# Tuning a helical minibinder against a CBS domain-containing protein

The starting design was a 68-residue minibinder that laid two helices against a CBS domain-containing protein from Synergistota.

Target sequence: MLVGDLMDRDLTAVSPGTTIAEAVEIMAGQRVTGIPVVGDDGKVVGFLSEKDIVKAALPGYFDLLRDSSFLPDYGQFQKRLQGISLERVDKYMQTQVIVLDEQDTDLNAAMVLITKSLKRAPVVKDGVFSGVLSRSDLLDYILHSKKEPSD

Starting binder: NKERIKSLKMLLNQTLETIKYLAEKYIKYKKAGNKRKAKETLERYKRKVNLAKYFIRKLKEAIKKALQ

Backbone model:
Amino acid sequence: MLVGDLMDRDLTAVSPGTTIAEAVEIMAGQRVTGIPVVGDDGKVVGFLSEKDIVKAALPGYFDLLRDSSFLPDYGQFQKRLQGISLERVDKYMQTQVIVLDEQDTDLNAAMVLITKSLKRAPVVKDGVFSGVLSRSDLLDYILHSKKEPSD
Amino acid sequence: NKERIKSLKMLLNQTLETIKYLAEKYIKYKKAGNKRKAKETLERYKRKVNLAKYFIRKLKEAIKKALQ
């Protein structure tokens, strides 16, 4: 069974020039904690997660060593998060995105998701974003395919 | 600008494709008697319709700005 036969053909994404505020609104409305970033040609160029956004709003280790007043109280964290809200997604996204291909086998996909500790991964066809495959959907397929009637 | 308009058109098209897919998936689950997945799929469909409306609004704003 190929990934293309199992995947969820959900093409929800953002572009590199989408703002952080827009991406947060989209992720909240779509009830996802991470979203693929696709270029104008539909190719996956990154992945933005809530973790990336939170990390961007917290001071770095060297910032704290330089000036311990960078330790945020809630108001300072809120102000910093608001301060990056108009910045572009491509400044904060992960650029080393682990993707699956529609022609990958279900076993290959399972190995990738498990060994990389991924709950889900974008799926591509010729580099173009074509869907998502989740670990839960893959496990559900495996469990129920063993119960299908066969003669 | 031209880049933002192009990106929003692409994202809108992807959202419309997803809406079609979810509509077909809902019908499939309903015919199979899977009430739980049918309900979940309908909720996803509604959220994607809202996303399409969001992209349409942003696209209209971008076109209006480009004409100024």
């Amino acid at each position: 069974m190929l990934v293309g036969d199992l995947m969820d053909r959900d093409l929800t994404a953002v572009s590199p020039g989408t703002t952080i505020a827009e991406a947060v609104e989209i992720m909240a409305g779509q009830r996802v904690t991470g979203i693929p970033v696709v270029g104008d040609d539909g190719k996956v160029v990154g992945f933005l997660s809530e973790k990336d956004i939170v990390k961007a709003a917290l001071p770095g280790y060297f910032d704290l060593l330089r000036d311990s007043s960078f330790l945020p109280d809630y108001g300072q964290f809120q102000k910093r998060l608001q301060g990056i809200s108009l910045e572009r997604v491509d400044k904060y996204m992960q650029t080393q995105v682990i993707v699956l291909d529609e022609q990958d086998t279900d076993l290959n996909a399972a190995m990738v998701l498990i060994t990389k500790s991924l709950k889900r991964a974008p799926v591509v066809k010729d580099g173009v974003f074509s869907g998502v495959l989740s670990r839960s959907d893959l496990l559900d397929y495996i469990l129920h395919s063993k119960k299908e009637p066969s003669d | 600008n031209k880049e933002r308009i192009k990106s929003l058109k692409m994202l809108l098209n992807q959202t419309l494709e997803t809406i079609k897919y979810l509509a077909e998936k809902y019908i499939k689950y309903k015919k199979a008697g899977n009430k739980r997945k049918a309900k979940e799929t309908l909720e996803r469909y509604k959220r994607k319709v809202n996303l399409a409306k969001y992209f349409i609004r942003k696209l209209k704003e971008a076109i209006k700005k480009a004409l100024q």

Binder helix 1 ran past target D40, V38 and A13 to a loop carrying the acidic D8 and D10. Helix 2 reached that loop too, and covered the target helix bearing E22, I26 and Q30. All structures here were computed, so every effect on binding is a prediction, not a measurement.

Each variant was built on the incumbent, the best design up to that point, and compared with it.

## Variant 1: E3Y and K48R

With E3Y and K48R, predicted binding was essentially unchanged. Binder Y3 removed a like-charge approach to target D40 but made little contact itself. R48 preserved the lysine's salt bridge to target D10 and hydrogen bonds to T12 and Q30, suggesting that either long cation fits. Neither mutation was kept.

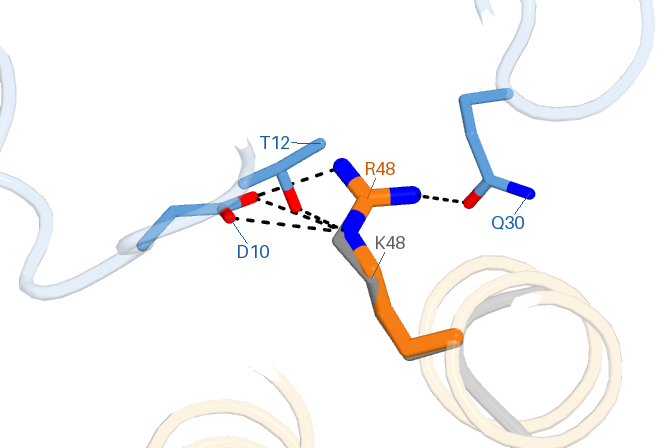
K48R beside target D10, T12 and Q30, with the old side chain gray, the new one orange and target residues blue. Dashes in these pictures mark polar contacts in a single prediction; a bond that most other predictions lack is treated as absent in the text.

## Variant 2: R4H and Y21L

The R4H and Y21L variant came out behind in the prediction. Binder H4 gave up the salt bridge to target E22. Y21 had rested against target D8 and R9 and hydrogen-bonded to D8, whereas leucine, with no hydroxyl, only grazed R9. Either loss could have been responsible.

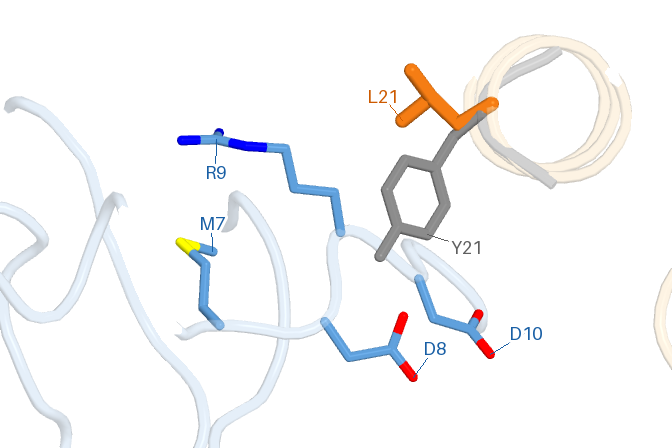
Y21L near target M7, D8, R9 and D10.

## Variant 3: E17D and Y21T

Pairing E17D with Y21T reduced predicted binding. Both replacements were shorter and apparently lacked reach: binder D17 nearly lost touch with target L11, and T21 left target D8 and only brushed R9.

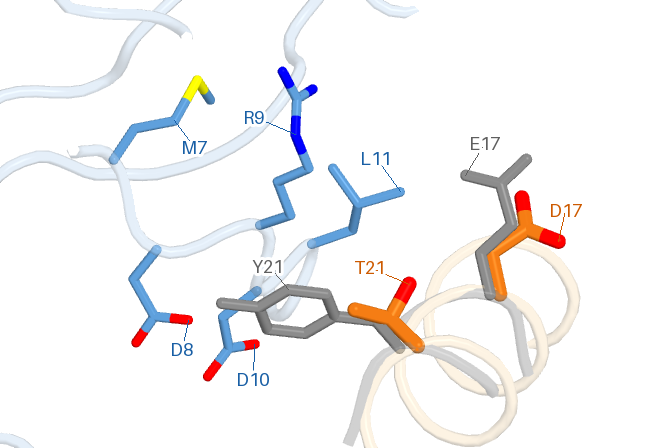
Y21T and E17D alongside target residues M7 through L11.

## Variant 4: K6R and L22Y

K6R with L22Y was computed to be favorable. Binder R6 added a salt bridge to target D40, which lysine had merely leaned against. L22 had made no lasting contact, but tyrosine lay against target D10 and hydrogen-bonded to it, while binder R44 lost its bridge there. Both new side chains offered donors to carboxylates, so either may have helped. This became the incumbent.

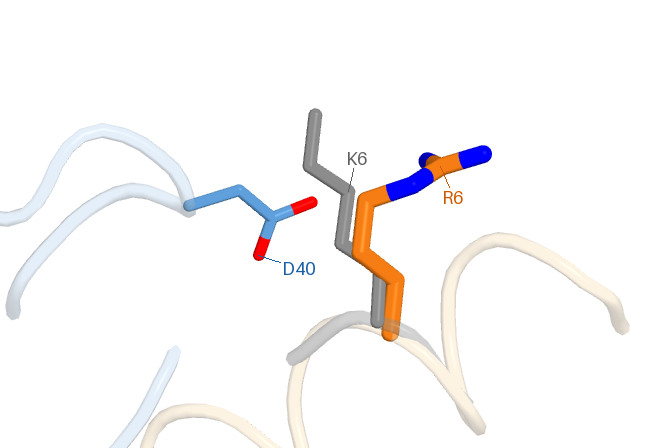
K6R next to target D40.

## Variant 5: K37E and F55M

K37E and F55M gave a poorer predicted binder. Reversing the charge at binder position 37 removed the salt bridge to target D140. The F55 ring had sat against target I26, a hydrophobic partner that the more flexible methionine hardly reached.

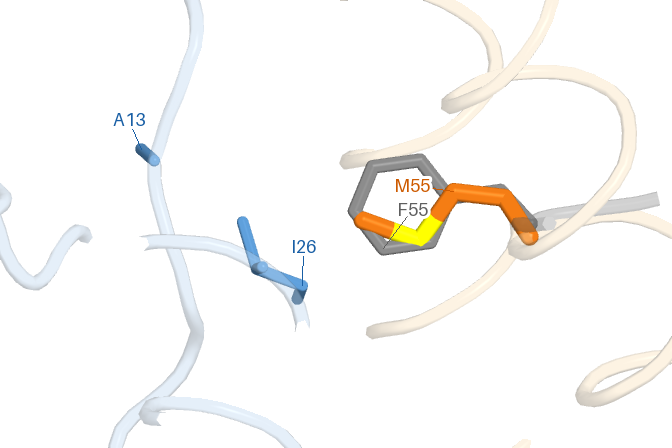
F55M near target A13 and I26.

## Variant 6: R6K and L11Q

With R6K and L11Q, predicted binding was sharply reduced. Binder K6 dropped the salt bridge to target D40, and S7 lost its hydrogen bond there. Binder Q11 traded leucine's nonpolar contact with target A13 and V14 for a hydrogen bond to the A13 backbone, probably a poor exchange on a hydrophobic patch.

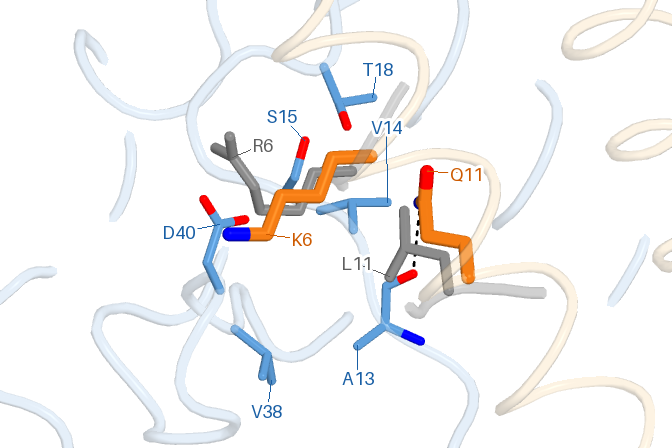
L11Q and R6K with target A13, V14, S15, T18, V38 and D40.

## Variant 7: K25T and R47L

The K25T and R47L combination was expected to be a weaker binder. Binder T25 lost the salt bridge to target D8, and Y21 also let go of D8. L47 retained the contacts with target Q30 and R31 while removing a like-charge pairing, so the damage more likely lay around D8.

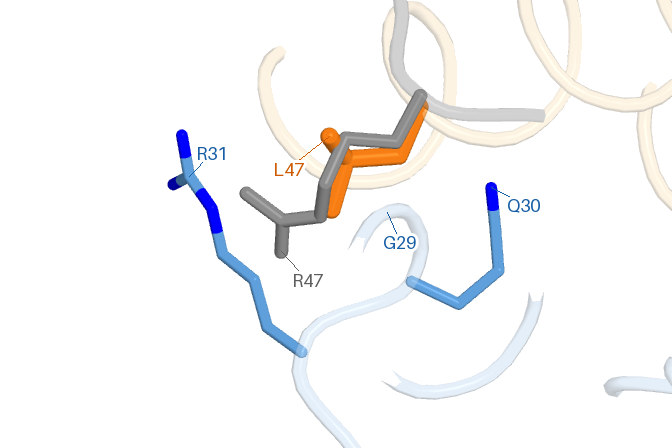
R47L beside target G29, Q30 and R31.

## Variant 8: Q14K and Y22N

Q14K plus Y22N was computed to be unfavorable. Binder K14 touched target L11 as glutamine had, but the small N22 no longer reached target D10. Binder Y21, K25 and R44 also lost polar links to target D8, hinting that the tyrosine helped seat this region.

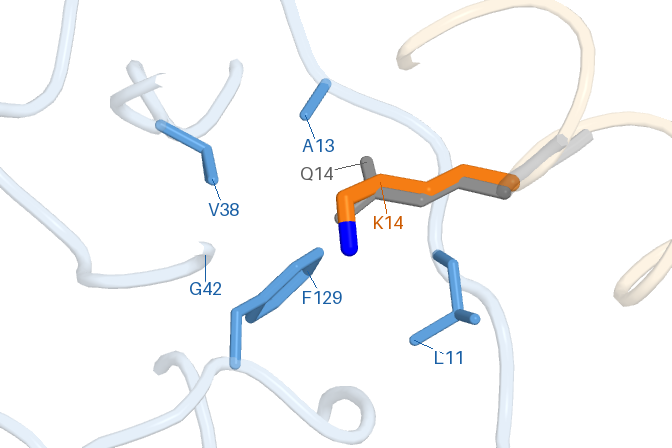
Q14K among target L11, A13, V38, G42 and F129.

## Variant 9: S7M and R47Y

S7M and R47Y came out far behind in the prediction. Binder M7 replaced serine's hydrogen bond to target D40 with contact against S15 and D40, and binder M10 shifted off target V38. Y47 gained a hydrogen bond to target R31 but no longer rested on Q30. Extra bulk at position 7 may have displaced helix 1, though that mutation was not isolated.

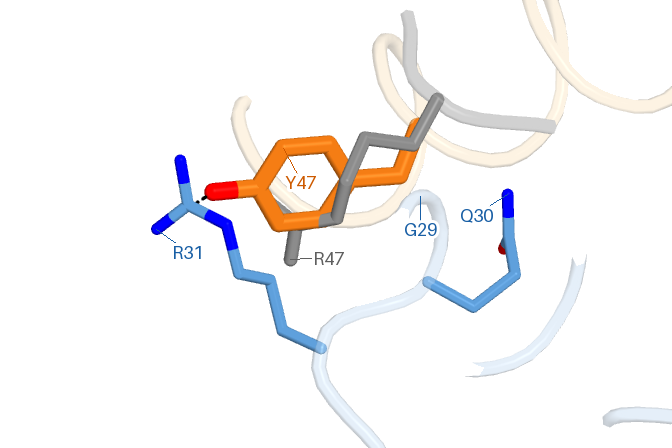
R47Y beside target G29, Q30 and R31.

## Variant 10: Y21H and K48Y

Combining Y21H with K48Y made a much poorer predicted binder. The model could not place it reliably, leaving the new contacts unknown. Binder Y21 had engaged target D8 and R9, and K48 had linked target D10, T12 and Q30, so disturbing both may have unmoored it.

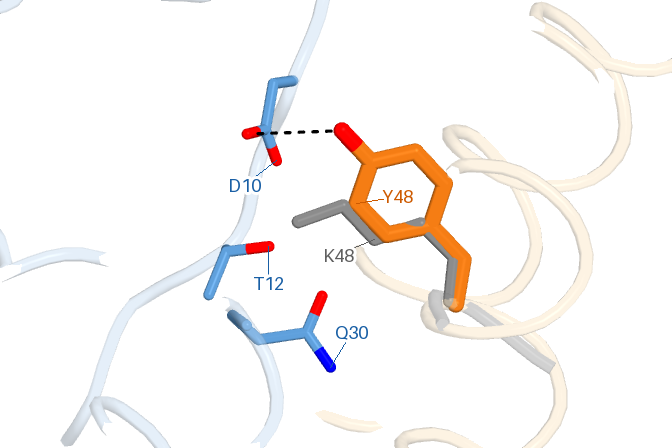
K48Y with target D10, T12 and Q30.

## Variant 11: L11A and Y22F

Predicted binding fell steeply with L11A and Y22F. Binder A11 seemed too small to reach target A13 and V14, and M10 slipped off target V38. Binder F22 still lay against target D10 but lacked the hydroxyl to bond with it. R44 regained its bridge to that aspartate, evidently without making up the difference.

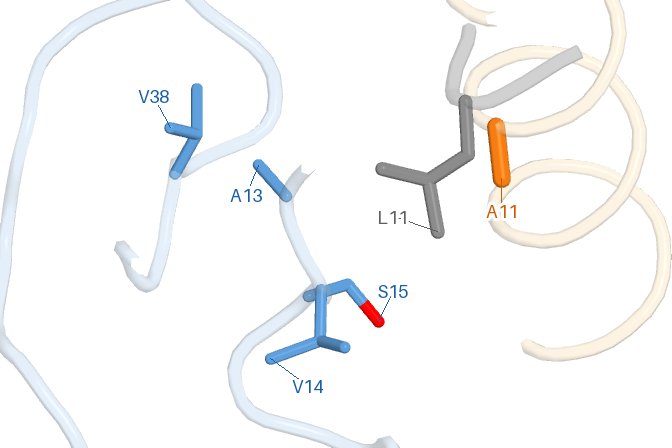
L11A near target A13, V14, S15 and V38.

## Variant 12: Y22H and K48R

Y22H with K48R finished about level in the prediction. Binder H22 held the hydrogen bond to target D10 without tyrosine's broader contact, and R48 again reproduced lysine's polar links, although R44 lost its bridge to target D8. A ring with a hydrogen-bond donor may suffice at position 22. The incumbent stayed.

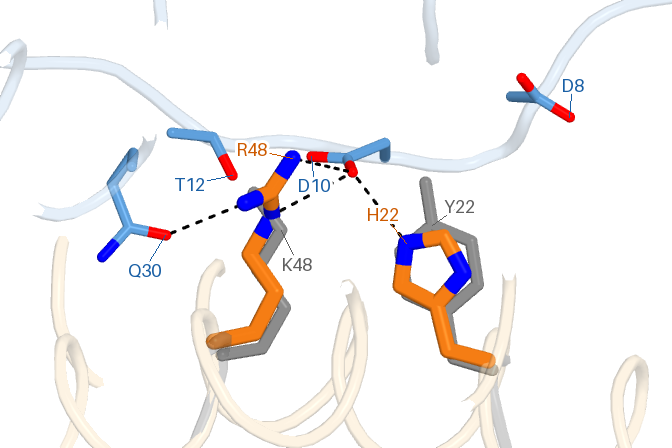
K48R and Y22H with target D8, D10, T12 and Q30.

## Variant 13: M10F and R44K

Predicted binding improved with M10F and R44K. Binder M10 had touched target V38, and the broader phenylalanine also covered D40 and G42. Binder K44 maintained the bridge to target D8, while Y22 added a hydrogen bond to D8 and R36 formed a bridge to target D140. The ring's coverage is a plausible cause, but the mutations were not separated. Both entered the incumbent.

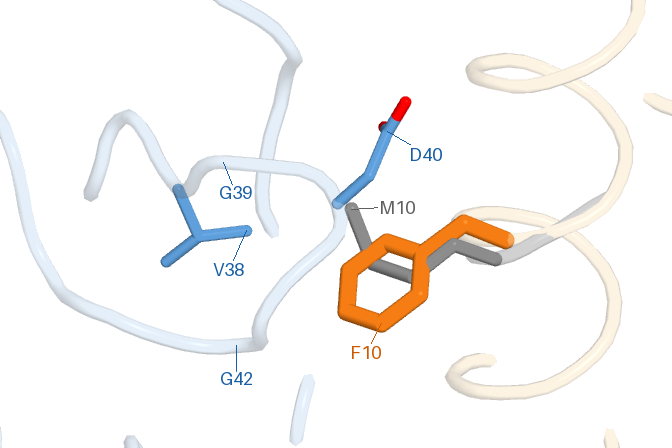
M10F against target V38, G39, D40 and G42.

## Variant 14: F10P and E17A

F10P and E17A were computed to be strongly unfavorable. Proline erased binder F10's contacts with target V38, D40 and G42 and, lacking a backbone NH, may have distorted helix 1. Binder position 17 only skimmed target L11 before and after, making proline the likelier culprit.

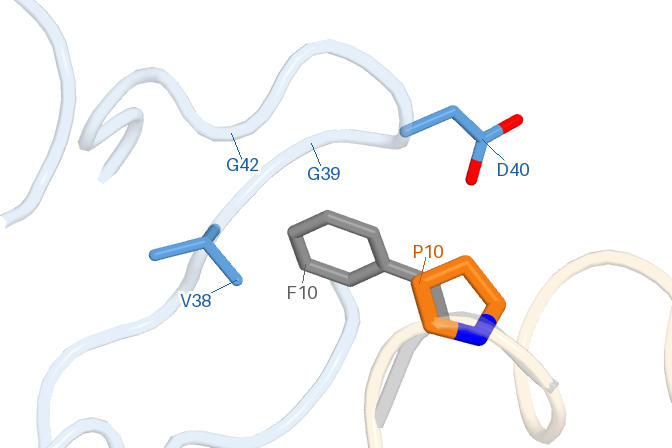
F10P near target V38, G39, D40 and G42.

## Variant 15: K25R and K44E

The variant carrying K25R and K44E was expected to bind more weakly. Binder R25 preserved the bridge to target D8, but E44 lost its own and put a negative charge near target D10, where repulsion was likely. The bridges from binder R36 and K37 to target D140 also disappeared.

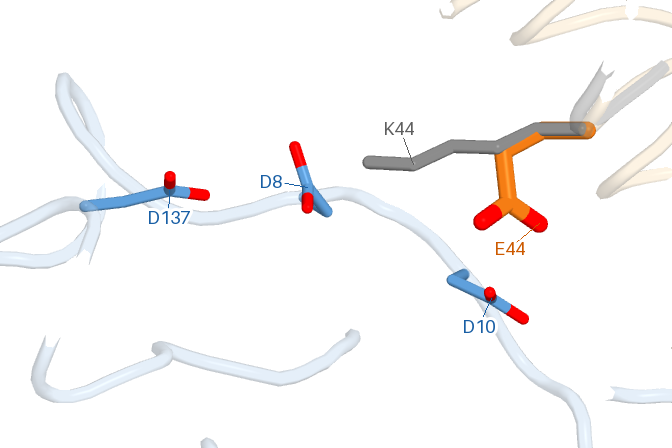
K44E with target D8, D10 and D137.

## Variant 16: T18N and K37L

T18N together with K37L greatly reduced predicted binding. Binder N18 hydrogen-bonded to the backbone of target R9 as well as L11, but gave up threonine's contact with D10. L37 could not bridge to target D140. Binder Y22 and K25 also lost polar links to the acidic loop, suggesting a wider disturbance.

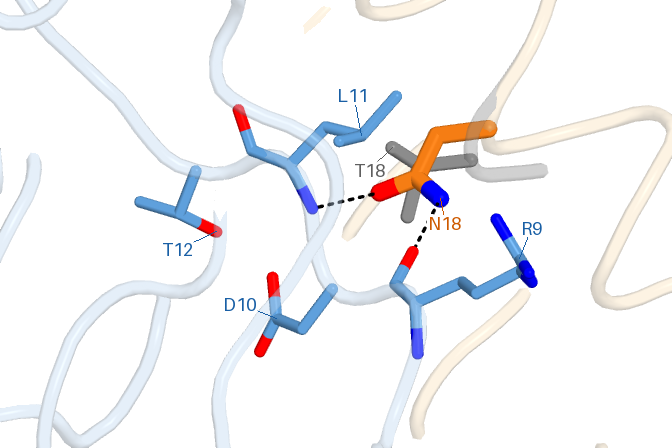
T18N beside target R9, D10, L11 and T12.

## Variant 17: T18M and F55D

T18M and F55D yielded a far poorer predicted binder. Binder M18 spread over target D10, L11 and T12 but forfeited threonine's hydrogen bond to the L11 backbone. Binder D55, short and charged, abandoned the hydrophobic contact with target I26. Both changes plausibly mismatched their surroundings.

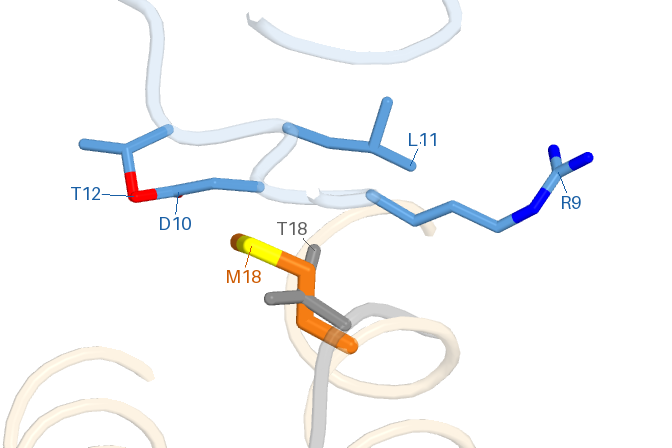
T18M beside target R9, D10, L11 and T12.

## Variant 18: Y22N and K48N

With Y22N and K48N, the design came out well behind in the prediction, by a large margin. Binder N22 lost tyrosine's hold on target D8 and D10. N48 retained a hydrogen bond to target Q30 but lost T12 and the D10 salt bridge. Asparagine was probably too short at both sites.

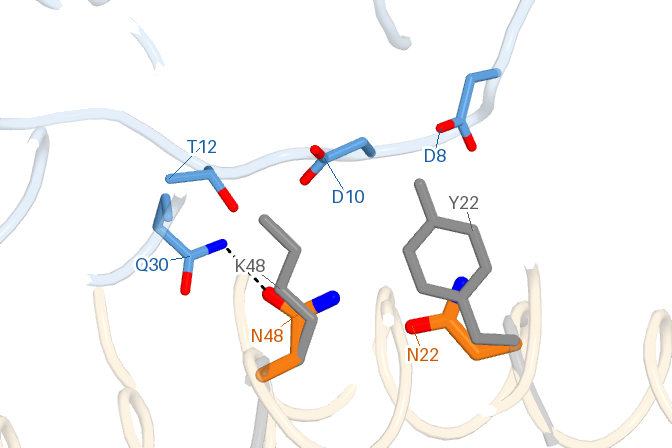
K48N and Y22N with target D8, D10, T12 and Q30.

## Variant 19: Y21K and L51Y

Y21K with L51Y was expected to be a much weaker binder. No dependable binding pose emerged, so contacts cannot explain the result. Binder L51 had nestled among target T12, I26 and Q30, where tyrosine may be too large, and position 21 had again lost its ring.

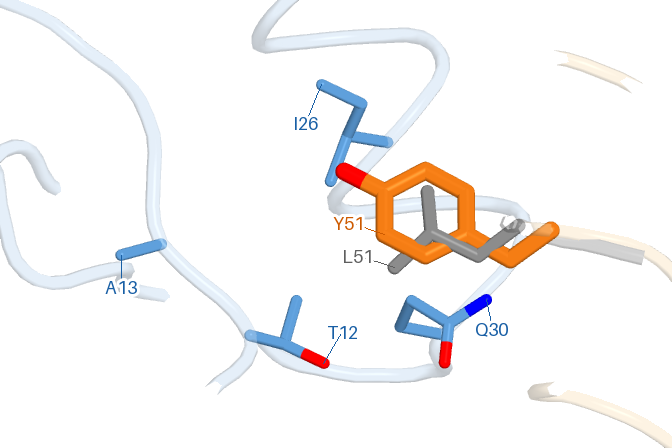
L51Y with target T12, A13, I26 and Q30.

## The resulting design

Variant 13 was the best overall, carrying K6R, M10F, L22Y and R44K. It came out far ahead of the starting design in the prediction, with a confidently modeled interface.

Final binder: NKERIRSLKFLLNQTLETIKYYAEKYIKYKKAGNKRKAKETLEKYKRKVNLAKYFIRKLKEAIKKALQ

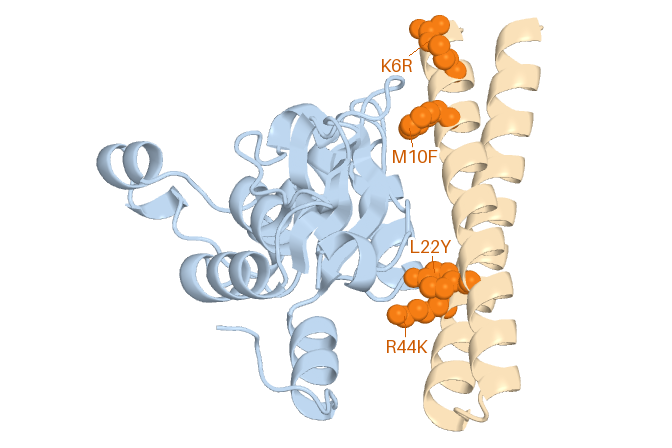
The final complex, with the target pale blue, the binder pale orange and side chains that differ from the start as orange spheres.

## What this target wants

Because mutations came in pairs, these preferences are inferences. Around target D8 and D10, the predictions favored cations and donor-bearing rings: lysine or arginine at binder positions 25, 44 and 48, tyrosine at 21, and tyrosine or possibly histidine at 22. Binder T18 suited the neighboring backbone. Elsewhere, the favored designs met target D40 with binder R6 and S7, target E22 with R4, and target D140 with R36 and K37.

For nonpolar contact, the predictions favored binder F10 over target V38 and G42, binder L11 against target A13 and V14, and binder L51 and F55 on target I26.

They argued against acids facing the target's carboxylates, shorter side chains at binder positions 21 and 48, asparagine at 22, polar or tiny replacements for the hydrophobic anchors, added bulk at 7, 18 or 51, and proline within helix 1.